Side-chain replacements in a minibinder against a PpiC domain

The binder covers a mixed surface on a PpiC domain-containing protein from Halobacteriovoraceae: a glutamate-rich stretch, exposed basic side chains, and a strand and loop bearing hydrophobic residues. All structures, and all gains, losses and ties in binding, are computational estimates rather than measurements.

Target sequence: MHKSLTLYRVRHILLEDIEDAEYVLEELAKGVKFEELAKELSECESAAKGGNLGQISSGQMAPEFERGLYKLEIDEISGPVKTEFGYHIIHRLPL

Starting minibinder, 74 residues: MTLEERRAAHKAARVAAMEAIAAEHGLEVVRFEAEDPDGDIIDYLALHEPGDPDSIVGMIPLDAPPGSRLRLRR

Predicted starting complex, target first:
């Protein structure tokens, strides 16, 4: 079995429960900016930078997060992705 | 616990974990900034060989989500 090392650029919003994640998705659909929702609501310290995580490589993130991330097209936003830390809304960015 | 307190706790835990790994492997921790293609300045934590800050052997965004881990390449 071989391992692939892949680079991603990503931003995300981490929320405690599914209702908050669904609220964020509704606000995004209305055109509220991703970075503003992250600054207001995300439980991750990346909230200060609008959820921007910068560059990450495969194997660094929780498996559930990575599975939700790798299937996104560039500029696509995920539905709620559950990890042991809560629910993530993931936006895959161009490198 | 407030949202700001939870955010601070996660950051502190990541820095402490990085420092522990550095101590175990005889490495030094450095924080640096890099501009990404959107113009955002992203902070990273990196480990390097003592006295050789260009010898990065592991790197992770400072604000990576909880549960993220460093991979060493020595």
């Amino acid at each position: 079995m071989h391992k692939s090392l892949t680079l991603y650029r990503v931003r995300h919003i981490l929320l405690e429960d599914i209702e908050d994640a669904e609220y964020v998705l509704e606000e995004l659909a209305k055109g509220v900016k991703f970075e503003e929702l992250a600054k207001e609501l995300s439980e991750c310290e990346s909230a200060a930078k609008g959820g921007n995580l910068g560059q990450i490589s495969s194997g660094q993130m929780a498996p559930e997060f990575e599975r939700g991330l790798y299937k996104l097209e560039i500029d696509e936003i995920s539905g709620p992705v559950k990890t042991e830390f809560g629910y993530h809304i993931i936006h895959r960015l161009p490198l | 616990m407030t949202l700001e307190e939870r955010r601070a706790a996660h950051k502190a835990a990541r820095v402490a974990a990085m420092e522990a790994i550095a101590a175990e492997h005889g490495l030094e921790v450095v924080r640096f900034e890099a501009e990404d293609p959107d113009g955002d300045i992203i902070d990273y934590l990196a480990l390097h060989e003592p006295g050789d800050p260009d010898s990065i052997v592991g790197m992770i965004p400072l604000d990576a989500p909880p549960g993220s881990r460093l991979r060493l390449r020595r």

Each round makes replacements in the best design so far, and they are carried forward only where stated.

Round 1 changes R to A at position 6 and I to Q at position 42. Binder R6, in the helix, forms a salt bridge with target E43, while I42, in the second strand, rests against target N52 and G54. Predicted binding deteriorates. No reliable pose emerges, so the lost charge pair is only a possible cause.

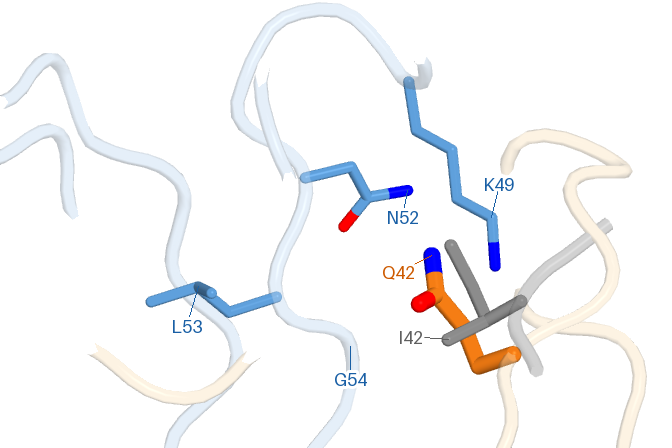
I to Q at position 42 near target K49, N52, L53 and G54, with the old side chain gray, the new one orange and target residues blue. Only one of the repeated predictions is pictured each time, with dashes for its possible hydrogen bonds; the text counts only contacts that most of the models share.

Round 2 changes R to H at position 6, the partner of target E43, and I to W at position 41, whose backbone hydrogen-bonds to target K49. The variant is predicted to bind less readily than the starting design. Its placement is uncertain, but histidine, shorter and mostly neutral, probably substitutes poorly in a salt bridge.

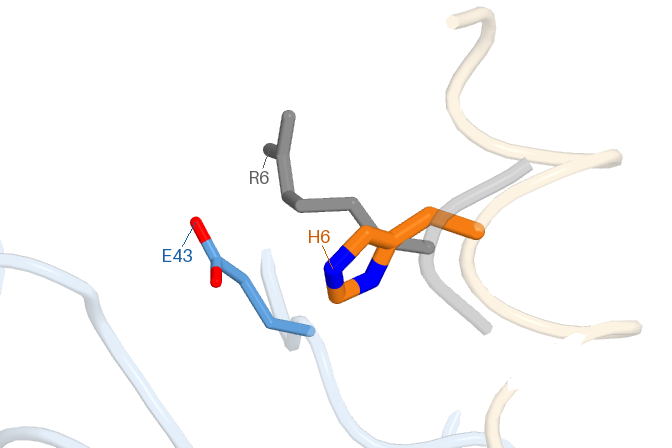
R to H at position 6 beside target E43, with the variant laid onto the earlier pose.

Round 3 changes D to W at position 43 and Y to F at position 44. Binder D43 pairs with target K49, and Y44 hydrogen-bonds to the backbone of target Q55. With both replacements, expected affinity is lower. The new contacts cannot be assigned, although losing the carboxylate and the hydroxyl plausibly removes both polar links.

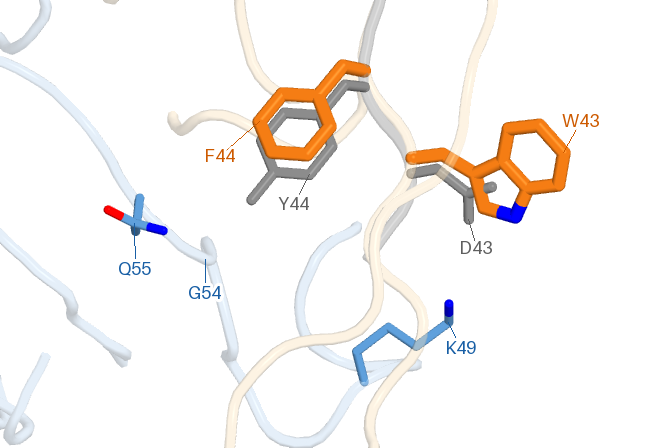
D to W at position 43 and Y to F at position 44, with target K49, G54 and Q55.

Round 4 changes K to R at position 11 and P to N at position 61. Binder K11 lies against target E45 and bonds to it through its backbone; P61, in the third strand, sits on target L53 and I56. The modelled binder underperforms the best design so far. It has no dependable pose, but a polar amide may suit that hydrophobic patch less than a proline ring does.

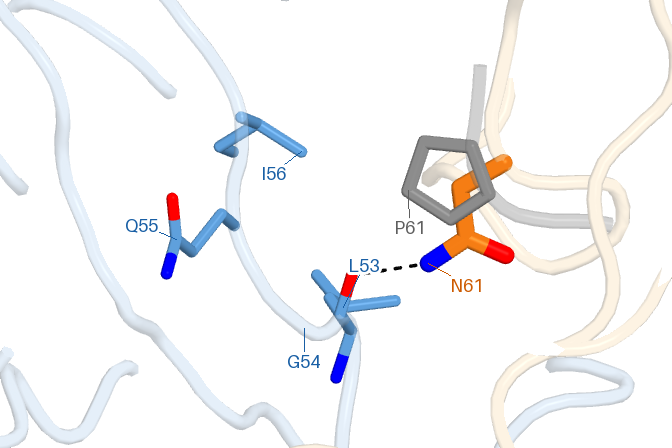
P to N at position 61, with target L53 through I56.

Round 5 combines P to N at position 61, over target L53 and I56, with D to E at position 43, the partner of target K49. The target is predicted to be bound less well. The geometry is again unresolved; suspicion falls on the recurring asparagine, though it is never tested alone.

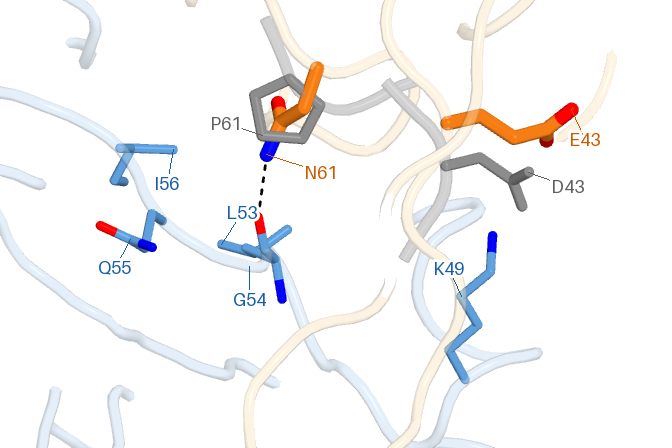
P to N at position 61 and D to E at position 43, with target K49, L53 and I56.

Round 6 changes G to L at position 58, which has no stable target contact, and R to K at position 71, which lies near the like charge of target K3. The computed grip stays about as it was. Binder L58 only grazes target Q60, and K71 grazes target G59, probably too lightly to matter.

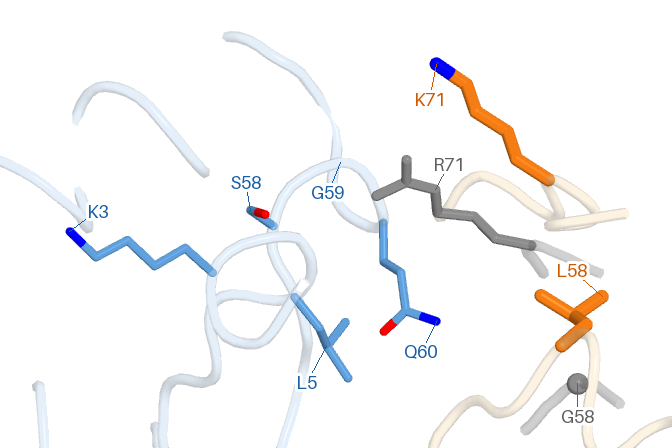
G to L at position 58 and R to K at position 71, with target K3, G59 and Q60.

Round 7 changes I to Y at position 42, next to target N52 and G54, and D to P at position 63, a loop site touching target S46 and the similarly charged E45. Predicted binding weakens. With no trustworthy pose the cause is unclear, but added bulk or a stiffer loop might outweigh any relief from repulsion.

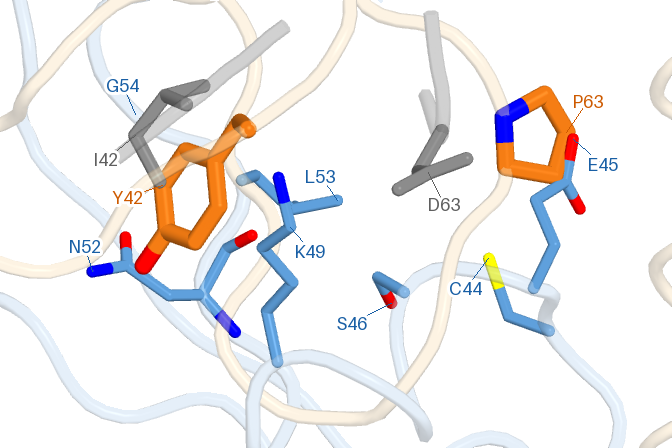
I to Y at position 42 and D to P at position 63, laid onto the earlier pose, with target E45, S46, N52 and G54.

Round 8 changes R to T at position 69 and L to Y at position 70. Binder R69 shares a backbone-to-backbone hydrogen bond with target Q60, while L70 has no consistent partner. The variant is expected to bind about as readily as the starting design, which is retained. T69 keeps the bond, which needs no particular side chain, and Y70 brushes target Q60. New contacts from binder I60 to target Q60 and binder R73 to target L5 bring no evident benefit.

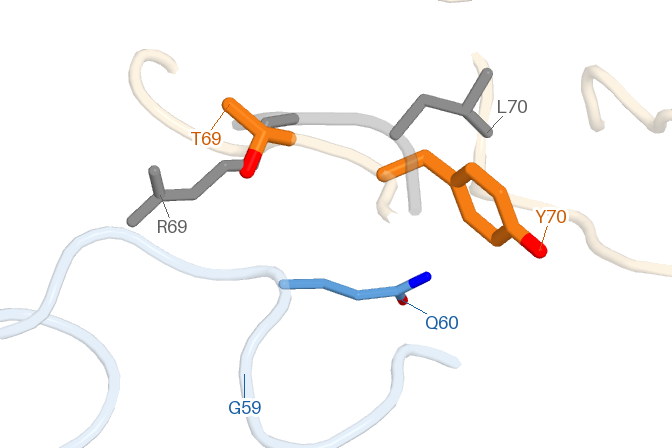
R to T at position 69 and L to Y at position 70, with target G59 and Q60.

Round 9 changes L to K at position 3 and I to A at position 60. Binder L3 leans on target L41 and E43, and I60 skims target Q60. Predicted affinity is far higher, and both replacements are carried forward. In a shifted pose, binder K3 forms a salt bridge with target E43, and A60 settles against target Q60. Binder H10 reaches target F85 and K11 pairs with target E45, while the bridge from D43 to target K49 is lost. Lysine plausibly complements the acidic stretch and alanine may allow a closer approach, but their contributions cannot be separated.

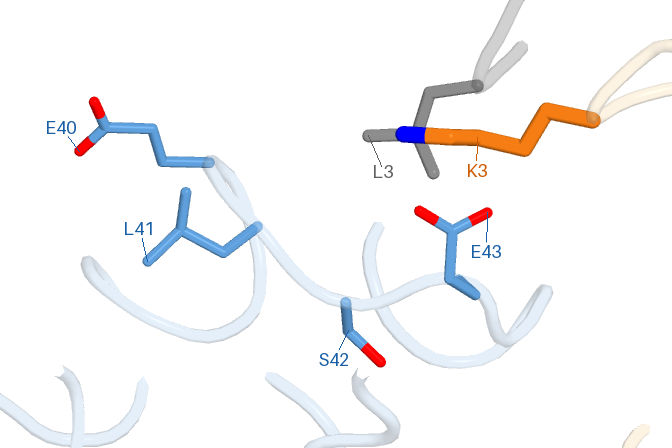
L to K at position 3, with target E40 through E43.

Round 10 changes M to F at position 59 and R to E at position 73. Binder M59 now contacts target L7 and Q55 and bonds through its backbone to target S57; R73 touches target S58. In the prediction, this variant far outbinds the best design so far and takes its place. F59 keeps the methionine's contacts and also presses against target L5 and S57. Binder E73 hydrogen-bonds to target T6, and R71 gains a salt bridge with target E66. The broad aromatic ring, the new polar links or both may be responsible.

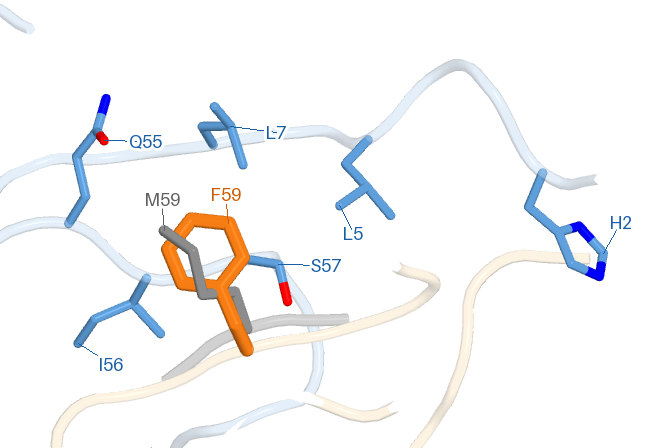
M to F at position 59, with target L5, L7, Q55 and S57.

Round 11 changes G to D at position 58, lightly touching target L5 and S57, and E to Q at position 73, bonded to target T6. The target is predicted to be bound far more weakly. The pose moves: D58 merely brushes target Q60, Q73 has no stable partner, and binder H10 leaves target F85. Glutamine may accept hydrogen bonds less well than glutamate, or aspartate may fit poorly beside the target leucine.

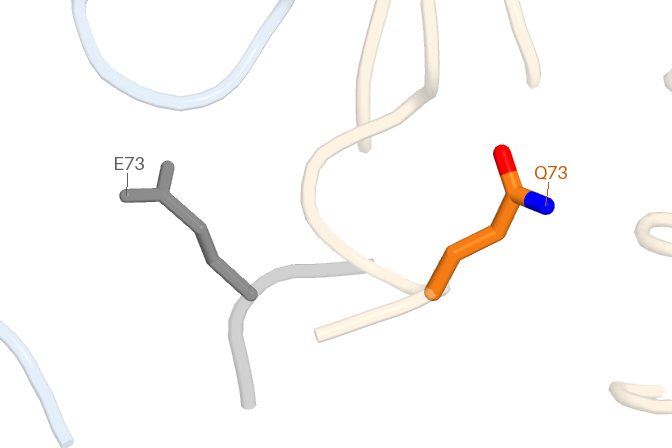
E to Q at position 73, with the old binder laid onto the new pose and no target residue near enough to draw.

Round 12 changes H to R at position 10, against target F85, and F to M at position 59, against target L5, L7, Q55 and S57. The modelled grip loosens greatly. Although R10 forms a salt bridge with target E45, M59 makes only a backbone hydrogen bond to target Q60, and binder R71 loses target E66. A new charge pair apparently cannot make up for the lost contacts.

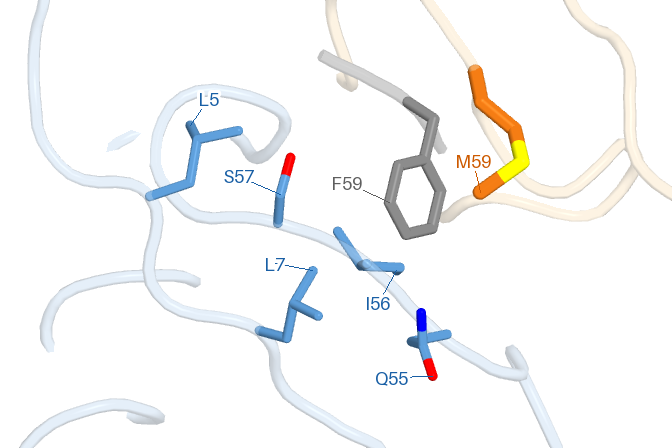
F to M at position 59, with target L5, L7, Q55 and S57.

Round 13 changes K to E at position 3 and P to H at position 61. Binder K3 now bonds to the backbone of target E40 and touches E43, while P61 covers target L53 and I56. Predicted binding deteriorates sharply. No pose is credible, but repulsion from the acidic stretch and crowding at the hydrophobic patch are both plausible.

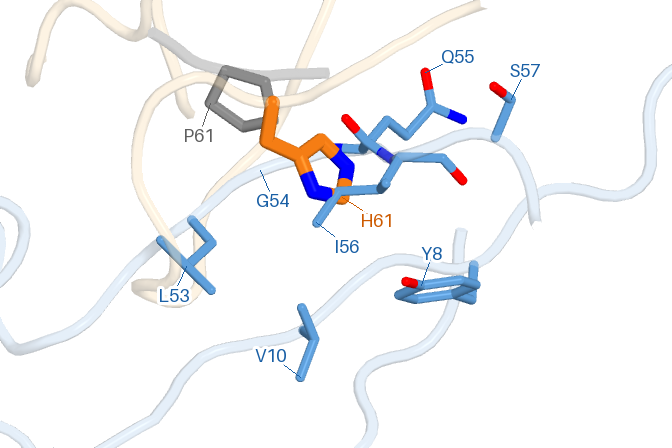
P to H at position 61, laid onto the earlier pose, with target Y8, V10, L53 and I56.

Round 14 changes K to I at position 3, beside target E40 and E43, and F to I at position 59, over target L5, L7, Q55 and S57. The variant is predicted to bind far less readily than the best design so far. I3 rests on target L41, and I59 scarcely reaches target Q60. As in round 12, the bridge from binder R71 to target E66 disappears, suggesting that the phenyl ring helps position this end of the binder.

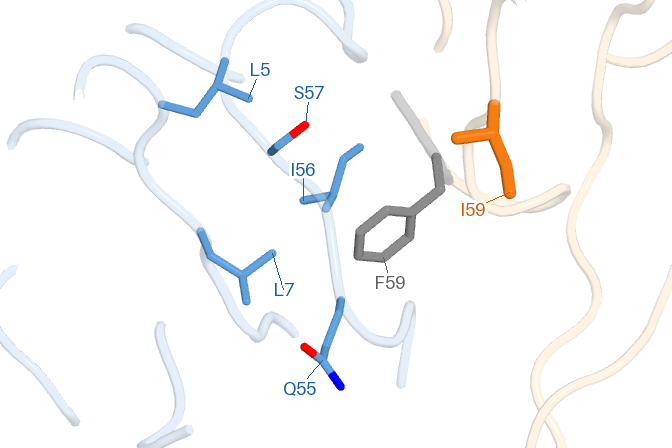
F to I at position 59, with target L5, L7, Q55 and S57.

Round 15 changes D to W at position 36, which pairs with target R9 and hydrogen-bonds to N52, and I to L at position 42, now against target K49. Expected affinity is lower. W36 lies on target R9, G54 and Q55, and L42 on target K49, N52 and L53, but binder D38 also loses its bridge to R9. Wider packing seems a poor exchange for charge pairing around this arginine.

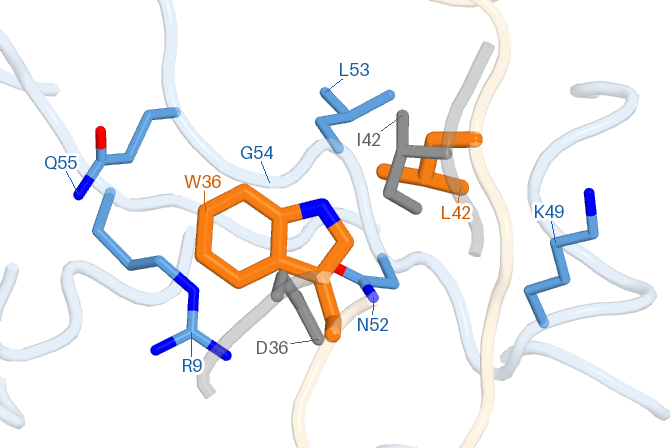
D to W at position 36 and I to L at position 42, with target R9, K49, N52 and Q55.

Round 16 changes D to P at position 63, against target E45, and R to A at position 71, which pairs with target E66 and bonds through its backbone to target G59 and Q60. The modelled binder falls far short of the best design so far. P63 still touches E45, but A71 hardly meets G59, and binder E73 loses its bonds to target T6. Removing the arginine probably unsettles the binder's tail, though the proline may contribute.

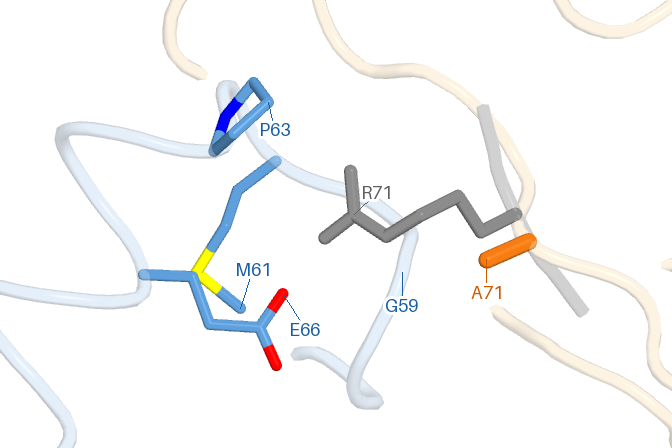
R to A at position 71, with target G59, M61, P63 and E66.

The best design overall comes from round 10 and carries K3, F59, A60 and E73. It is predicted to bind far better than the start, with a confidently modelled interface.

Final sequence: MTKEERRAAHKAARVAAMEAIAAEHGLEVVRFEAEDPDGDIIDYLALHEPGDPDSIVGFAPLDAPPGSRLRLER

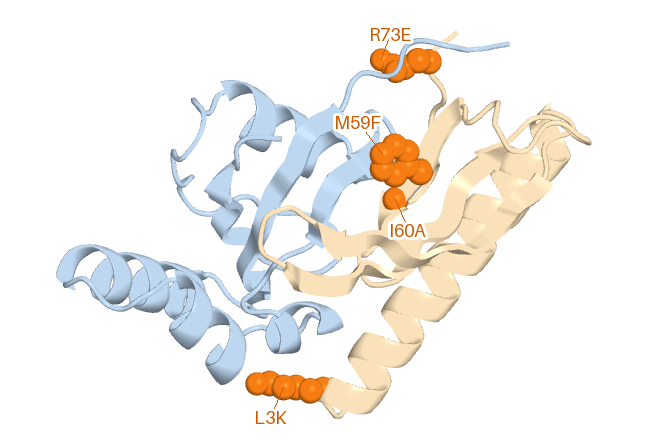
The final complex, with the target pale blue, the binder pale orange and side chains that differ from the start as orange spheres.

Because replacements always come in pairs, preferences at single positions are inferred. The predictions favor a basic helix, with binder K3, R6, R7 and K11 facing the target's acidic stretch from E40 to E45, and acidic binder D36 and D38 around target R9. In the third strand they favor aromatic F59 against target L5 and L7, small A60 against target Q60, and P61 over target L53 and I56. The tail is best served by R71 reaching target E66 and E73 bonding to target T6. They disfavor removing or reversing the helix's positive charges, aliphatic residues at position 59, polar residues at position 61, and trading the aspartate at position 36 for bulk.